The binder covers a surface of the DUF5615 domain-containing protein where a short helix lies beside a set of strands. The helix carries acidic side chains, the strands mix hydrophobic residues with arginines, and neighbouring loops add more polar and basic groups. A minibinder of 66 residues lays two helices across this surface.

Target sequence: MTLFLLDENLSPHLAIWLRHLGYAAKVARETNLKGRSDEDVVRWAQKHKAVILTSDLDFGEFFYGKSLGAFGVIILRSRSQGIDSFKKILKTLHAGKVLKDKRLISSLLVADENNYRWRKFNIE

Starting binder: QPMTFSRLSREINDRGARSRNQDAFNDLLLDLIELAARKRLASGSPEPVEFSAEEVEYFRRRAAAV

The two are predicted to dock like this:
Amino acid sequence: MTLFLLDENLSPHLAIWLRHLGYAAKVARETNLKGRSDEDVVRWAQKHKAVILTSDLDFGEFFYGKSLGAFGVIILRSRSQGIDSFKKILKTLHAGKVLKDKRLISSLLVADENNYRWRKFNIE
Amino acid sequence: QPMTFSRLSREINDRGARSRNQDAFNDLLLDLIELAARKRLASGSPEPVEFSAEEVEYFRRRAAAV
């Protein structure tokens, strides 16, 4: 089962809600990542085969960085930054069976409340 | 004036937040991310990726056309 790691800027209630949908989820605070760099978050996710959930587009730049290698990240483009907006984004991905896809651990997704776009990590 | 990936991506994302064409903004943001990746690969430098005035104008024009 894929583990989702919620970036520290996302509400812990979102992790609880994901668990109610049947997904494994942790927030960064639960992993002693508070105050750590984005690079540390990526390294933790790689070690635990977790997919990062974030609203921070900077993770997209890290996705292609040579020094970090492959990892999985979903960038949540919320209009309101409220929990209901983030839930709607994840509901769309859930309904599309995206959140169960094993390829997420090496993929970049950019998603809004209604749509998403997908890229696979292709560094040879 | 150099523009970093963080600043340009935020500008584009903020512009697209109320767009009726979110698919196009998602694609635009992915194109920007891929360009940043190519620039980072080419530079070999630990410094942040910077975009030329021409690159910034290109993404601004695409955002305005969506």

All structures and changes in binding described here are computed predictions, not laboratory measurements. Each step mutates the template, meaning the best design so far, and is judged against it.

With F25E/L30F, the binder is predicted to hold the target more loosely. Both positions lie in helix 2, where Phe25 grazes target Arg77 and Leu30 nestles against target Leu108, Val110, Arg117 and Arg119. The variant cannot be placed reliably, so its contacts are unknown. A ring may crowd the strands at 30, or a charge may be unwelcome at 25, but the pair cannot separate these possibilities. The template stays.

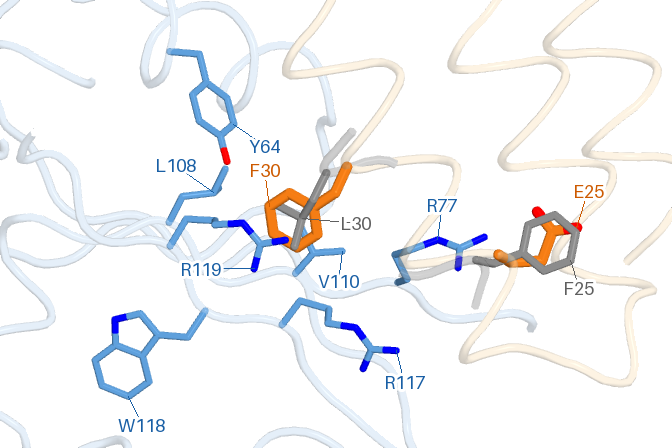
F25E/L30F near target Arg77, Leu108, Val110, Arg117 and Arg119, with old side chains gray, new ones orange and target residues blue. The close-ups each come from a single predicted structure, whose polar contacts are dashed; a bond that most other predictions lack is treated as absent in the text.

Per the model, Q22H/D23E probably leaves recognition of the target about as it was. Early in helix 2, Gln22 hydrogen-bonds to target Arg77, whereas His22 bonds to target Asp112 and Asn114. Glu23 keeps the salt bridge that Asp23 makes with target Arg117. Binder Ala17 and Asn26 give up hydrogen bonds, so gains and losses may cancel. Neither mutation is kept.

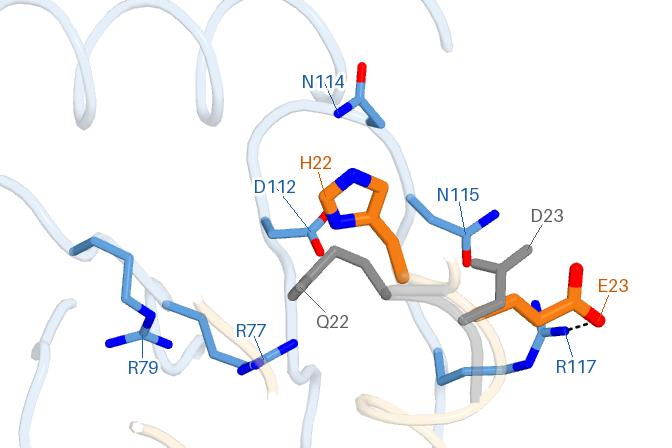
Q22H/D23E with target Arg77, Asp112, Asn114 and Arg117.

Binding is next evaluated for D23E alone, which is predicted neither to help nor to hurt. The longer acid still pairs with target Arg117, although it no longer rests against Asn115. This position seems to tolerate the extra length, and the template is unchanged.

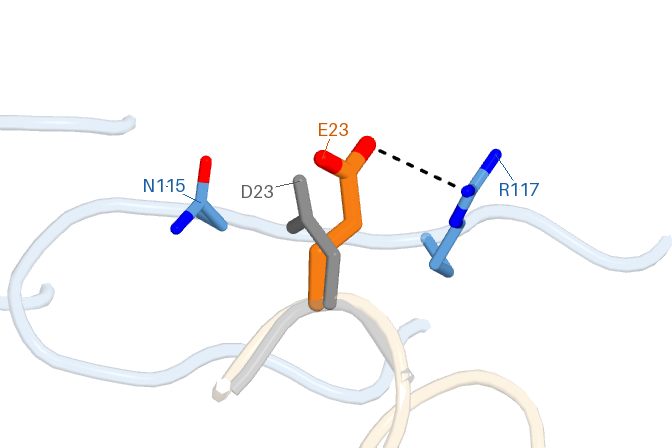
D23E beside target Asn115 and Arg117.

L29W on the binder sends predicted binding down. Leu29, in helix 2, lies against target Arg77, and with tryptophan there the model finds no dependable arrangement. The large indole ring probably needs more room than this spot offers. Leucine stays.

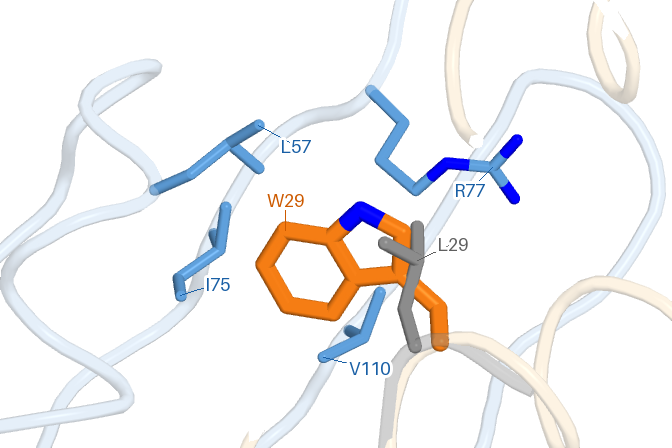
L29W with target Leu57, Ile75, Arg77 and Val110.

Modelled binding by the A37S variant surpasses that of the template. Ala37, further along helix 2, touches target Tyr64. Serine preserves that contact and adds hydrogen bonds to the backbone of target Gly60 and Glu61, while Val49 in a binder loop comes against Glu61. A small hydroxyl plausibly satisfies the target helix's backbone without crowding it, outweighing contacts lost at binder Ala17 and Ile33. This variant becomes the template.

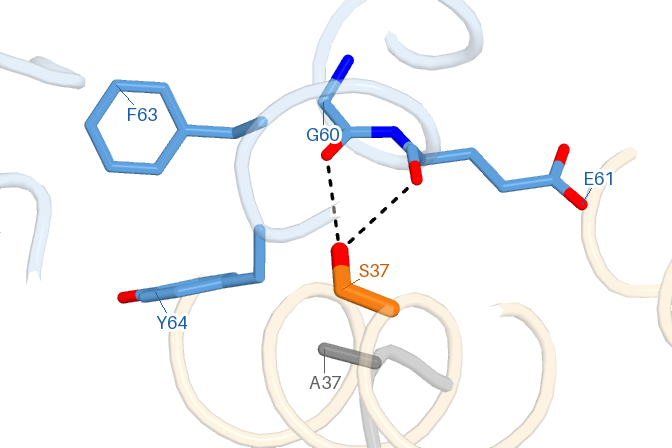
A37S beside target Gly60, Glu61, Phe63 and Tyr64.

The binder is then altered by L29Y/L41Y, and its predicted grip loosens. In the template, Leu29 touches target Leu57 and Arg77, and Leu41, late in helix 2, touches target Lys66. No trustworthy complex emerges for the variant. The result echoes L29W and suggests that large rings fit poorly at 29, although Tyr41 may share the blame. Both are dropped.

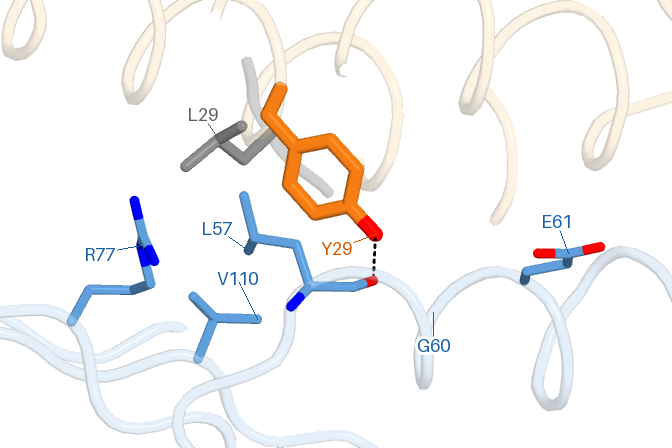
L29Y with target Leu57, Gly60, Glu61, Arg77 and Val110.

With Q22H alone, the binder is expected to bind more loosely. Histidine again exchanges glutamine's hydrogen bond to target Arg77 for bonds to Asp112 and Asn114, and binder Asn26 loses its own bond to Asp112. The original network may suit this template better, though the contacts do not explain why a similar exchange is neutral alongside D23E. Gln22 stays.

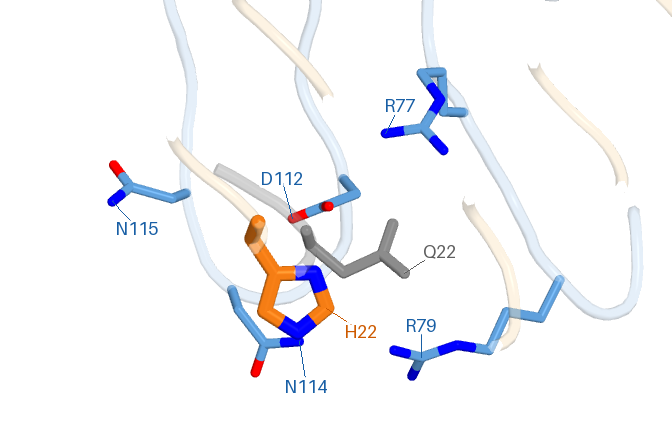
Q22H with target Arg77, Arg79, Asp112 and Asn114.

According to the model, L41E probably enhances recognition of the target, and by a large margin. Where Leu41 leans on target Lys66, Glu41 sits against Gly65 and hydrogen-bonds to both the backbone and side chain of Ser67. A carboxylate can accept hydrogen bonds from this loop as leucine cannot, and the nearby lysine may favor its charge. Elsewhere, binder Asp27 gains a salt bridge to target Arg119, and binder Ala17 regains a backbone hydrogen bond to target Arg79. L41E joins A37S in the template.

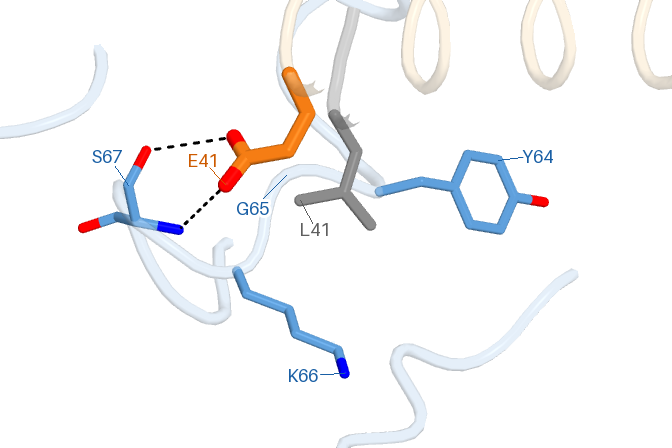
L41E beside target Tyr64, Gly65, Lys66 and Ser67.

Q22H is evaluated on this new template, where it hurts predicted binding. As before, His22 turns from target Arg77 to Asp112 and Asn114, and binder Asn26 loses its bond to Asp112. A new hydrogen bond between binder Asp23 and target Asn115 apparently does not compensate, and the mutation is set aside.

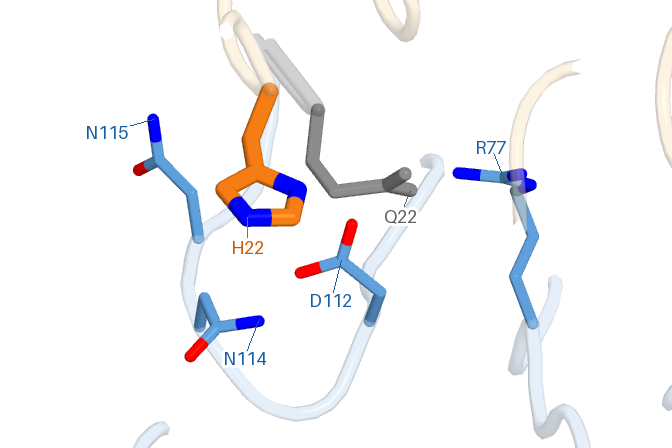
Q22H with target Arg77, Asp112, Asn114 and Asn115.

Q22S/E41K takes computed binding far below the template's. Ser22 appears too short to bond with target Arg77 and only brushes its surroundings. Lys41 loses the hydrogen bonds to target Ser67 and finds no lasting partner, perhaps because target Lys66 repels it. Either loss could account for much of the drop, and neither mutation is kept.

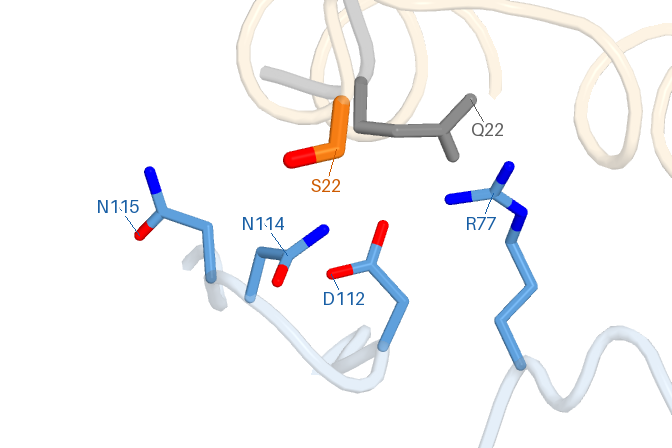
Q22S with target Arg77, Asp112, Asn114 and Asn115.

Predicted binding by the S37D variant trails far behind the template's. In the template, Ser37 hydrogen-bonds to the backbone of target Glu61 and Tyr64. With aspartate the binder docks differently, and Asp37 bonds to target Tyr64 and touches Arg119. A carboxylate cannot donate hydrogen bonds to backbone carbonyls and would sit near the acidic Glu61, which may explain the shift. Serine remains.

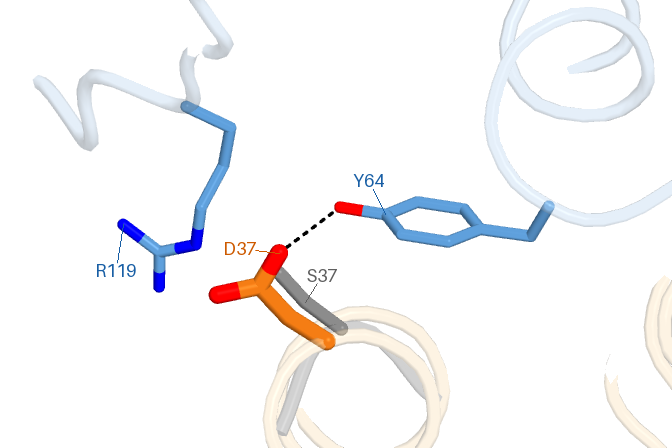
S37D with target Tyr64 and Arg119, the old binder overlaid on the new pose.

The next step alters helix 1 by N13D/A17L, and the modelled grip loosens. Asn13 hydrogen-bonds to target Arg77, and Asp13 makes a salt bridge with it. Leu17 lies along target Arg77, Ser78 and Arg79 but lacks alanine's backbone bond to Arg79. Meanwhile binder Gln22 loses its bond to Arg77, binder Asp27 loses its bridge to target Arg119, and binder Arg18 approaches the like-charged Arg79. Attractive local contacts can apparently cost more than they bring. The template stands.

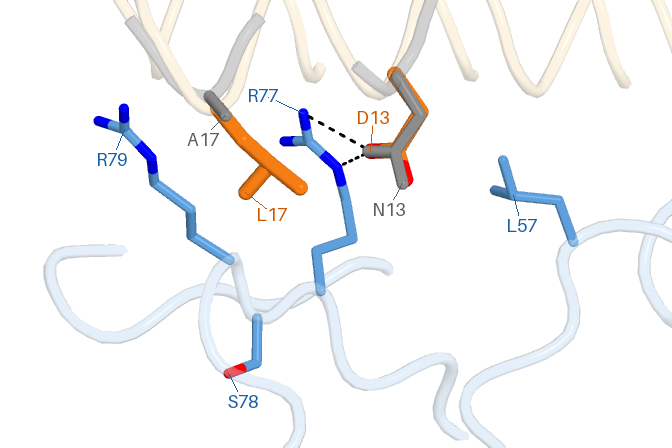
N13D/A17L with target Leu57, Arg77, Ser78 and Arg79.

With E34D/R40V, the binder is predicted to bind far more loosely. In the template's helix 2, Glu34 rests on target Tyr64, while Arg40 lies against target Glu61 and Phe62 and pairs with target Glu39. The variant has no reliable placement. Lost reach, lost positive charge and the weaker helix preference of aspartate and valine could all contribute. Both mutations are discarded.

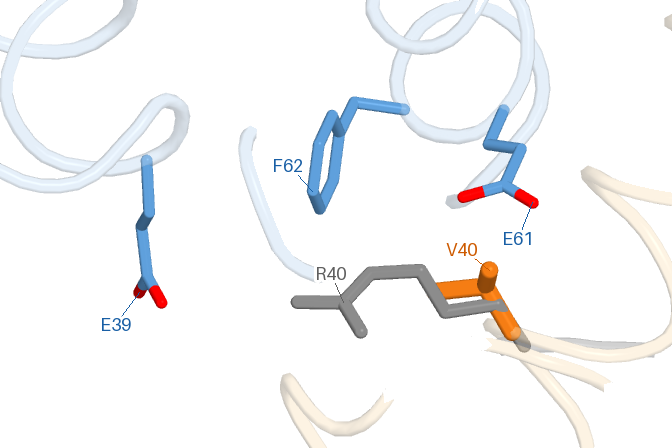
R40V with target Glu39, Glu61 and Phe62.

Per the model, A36T probably impairs recognition severely. Ala36 in helix 2 only skims target Glu61, whereas threonine presses against it. Binder Ser37 loses its packing against Glu61, and binder Arg40 its contact with target Phe62. The branched side chain may wedge the helices apart where they need to lie close. Alanine stays.

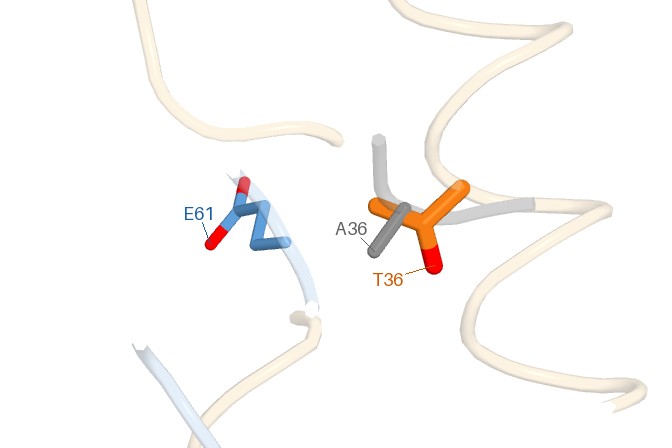
A36T beside target Glu61.

Binding is evaluated for A17W/D23Q, which is predicted to help. Trp17 retains the backbone hydrogen bond to target Arg79 and spreads over Arg77, Ser78, Arg79 and Asp112. Gln23 still touches target Asn115 and Arg117 but gives up the salt bridge. Aromatic rings pack well against arginine, making tryptophan a plausible source of the gain, though neither mutation is tested alone. Both enter the template.

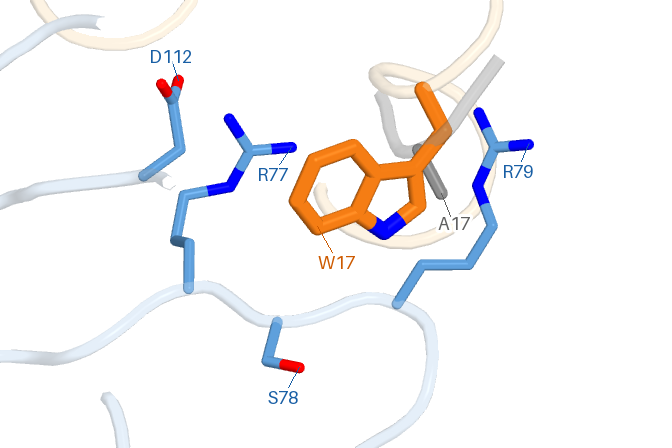
A17W with target Arg77, Ser78, Arg79 and Asp112.

Q22N on the binder brings predicted binding down. Asparagine has glutamine's amide on a shorter arm, and it loses the hydrogen bond to target Arg77, making only glancing contact nearby. Binder Trp17 also slips off target Asp112. Reach seems to matter here, and Gln22 is retained.

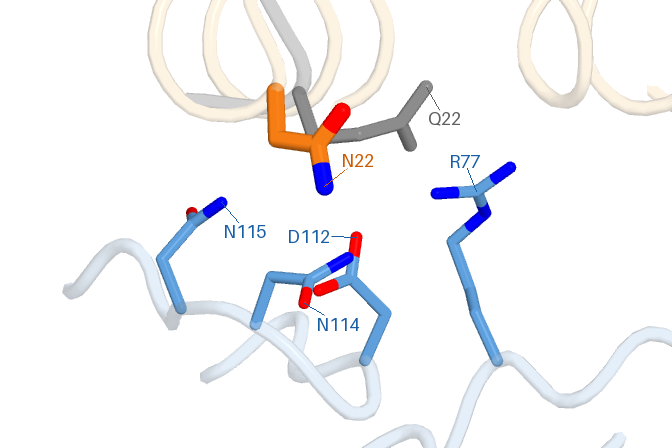
Q22N with target Arg77, Asp112, Asn114 and Asn115.

Computed binding by the N26Q/E41Y variant falls far short of the template's. Asn26, in helix 2, hydrogen-bonds to target Arg77 and Asp112 and touches Val110. Gln26 keeps Asp112 but leaves Arg77 and Val110 for the backbone of target Asn115 and Tyr116. Glu41, which in this template only rests on target Gly65, becomes a tyrosine touching Gly65 and Lys66. The broken link to Arg77, the lost negative charge, or both may be responsible. Neither mutation is kept.

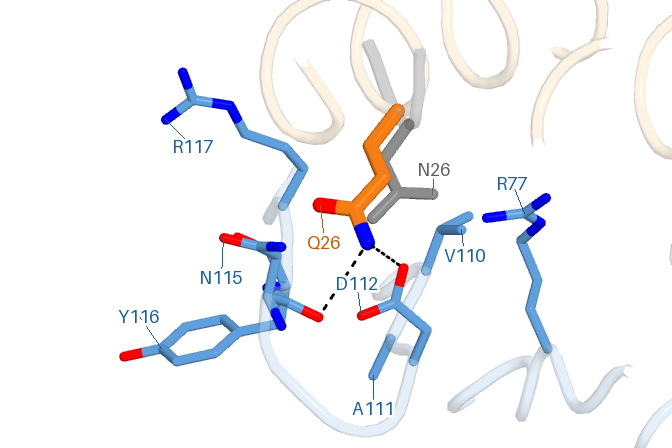
N26Q with target Arg77, Val110, Asp112, Asn115 and Tyr116.

The best design overall is A17W/D23Q/A37S/L41E, which has a confidently modelled interface and is predicted to bind far better than the starting binder.

Final binder: QPMTFSRLSREINDRGWRSRNQQAFNDLLLDLIELASRKREASGSPEPVEFSAEEVEYFRRRAAAV

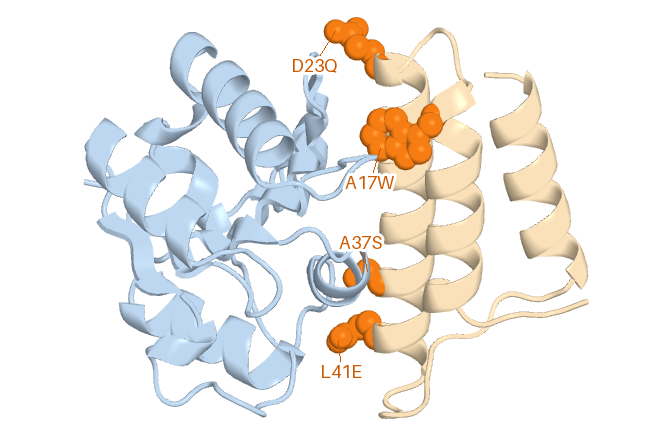
The whole final complex, with the target pale blue, the binder pale orange and the side chains of A17W/D23Q/A37S/L41E as orange spheres.

The predictions favor a binder that fits closely against the target's helix and the loop after it. The clearest gains come from a small hydrogen-bond donor, serine, at binder position 37 and from glutamate at 41. Alanine is preferred at 36, and the long Glu34 and Arg40 are best kept, though they are tested only together.

Around target Arg77, the favored binder supplies hydrogen bonds from the amides Asn13, Gln22 and Asn26, with Leu29 alongside. Binder Leu30 covers the hydrophobic part of the strands, while Asp27 and Asp31 pair with the target's strand arginines. Tryptophan at 17 is favored together with glutamine at 23, a position that seems not to need a charge.

The predictions argue against tryptophan at 29, threonine at 36, aspartate at 37 and replacing Gln22. On the weaker evidence of paired mutations, they also discourage tyrosine at 29, phenylalanine at 30, glutamine at 26, and lysine or tyrosine at 41. New contacts tend to be favored when they leave the network around target Arg77 and the close fit against the target helix intact.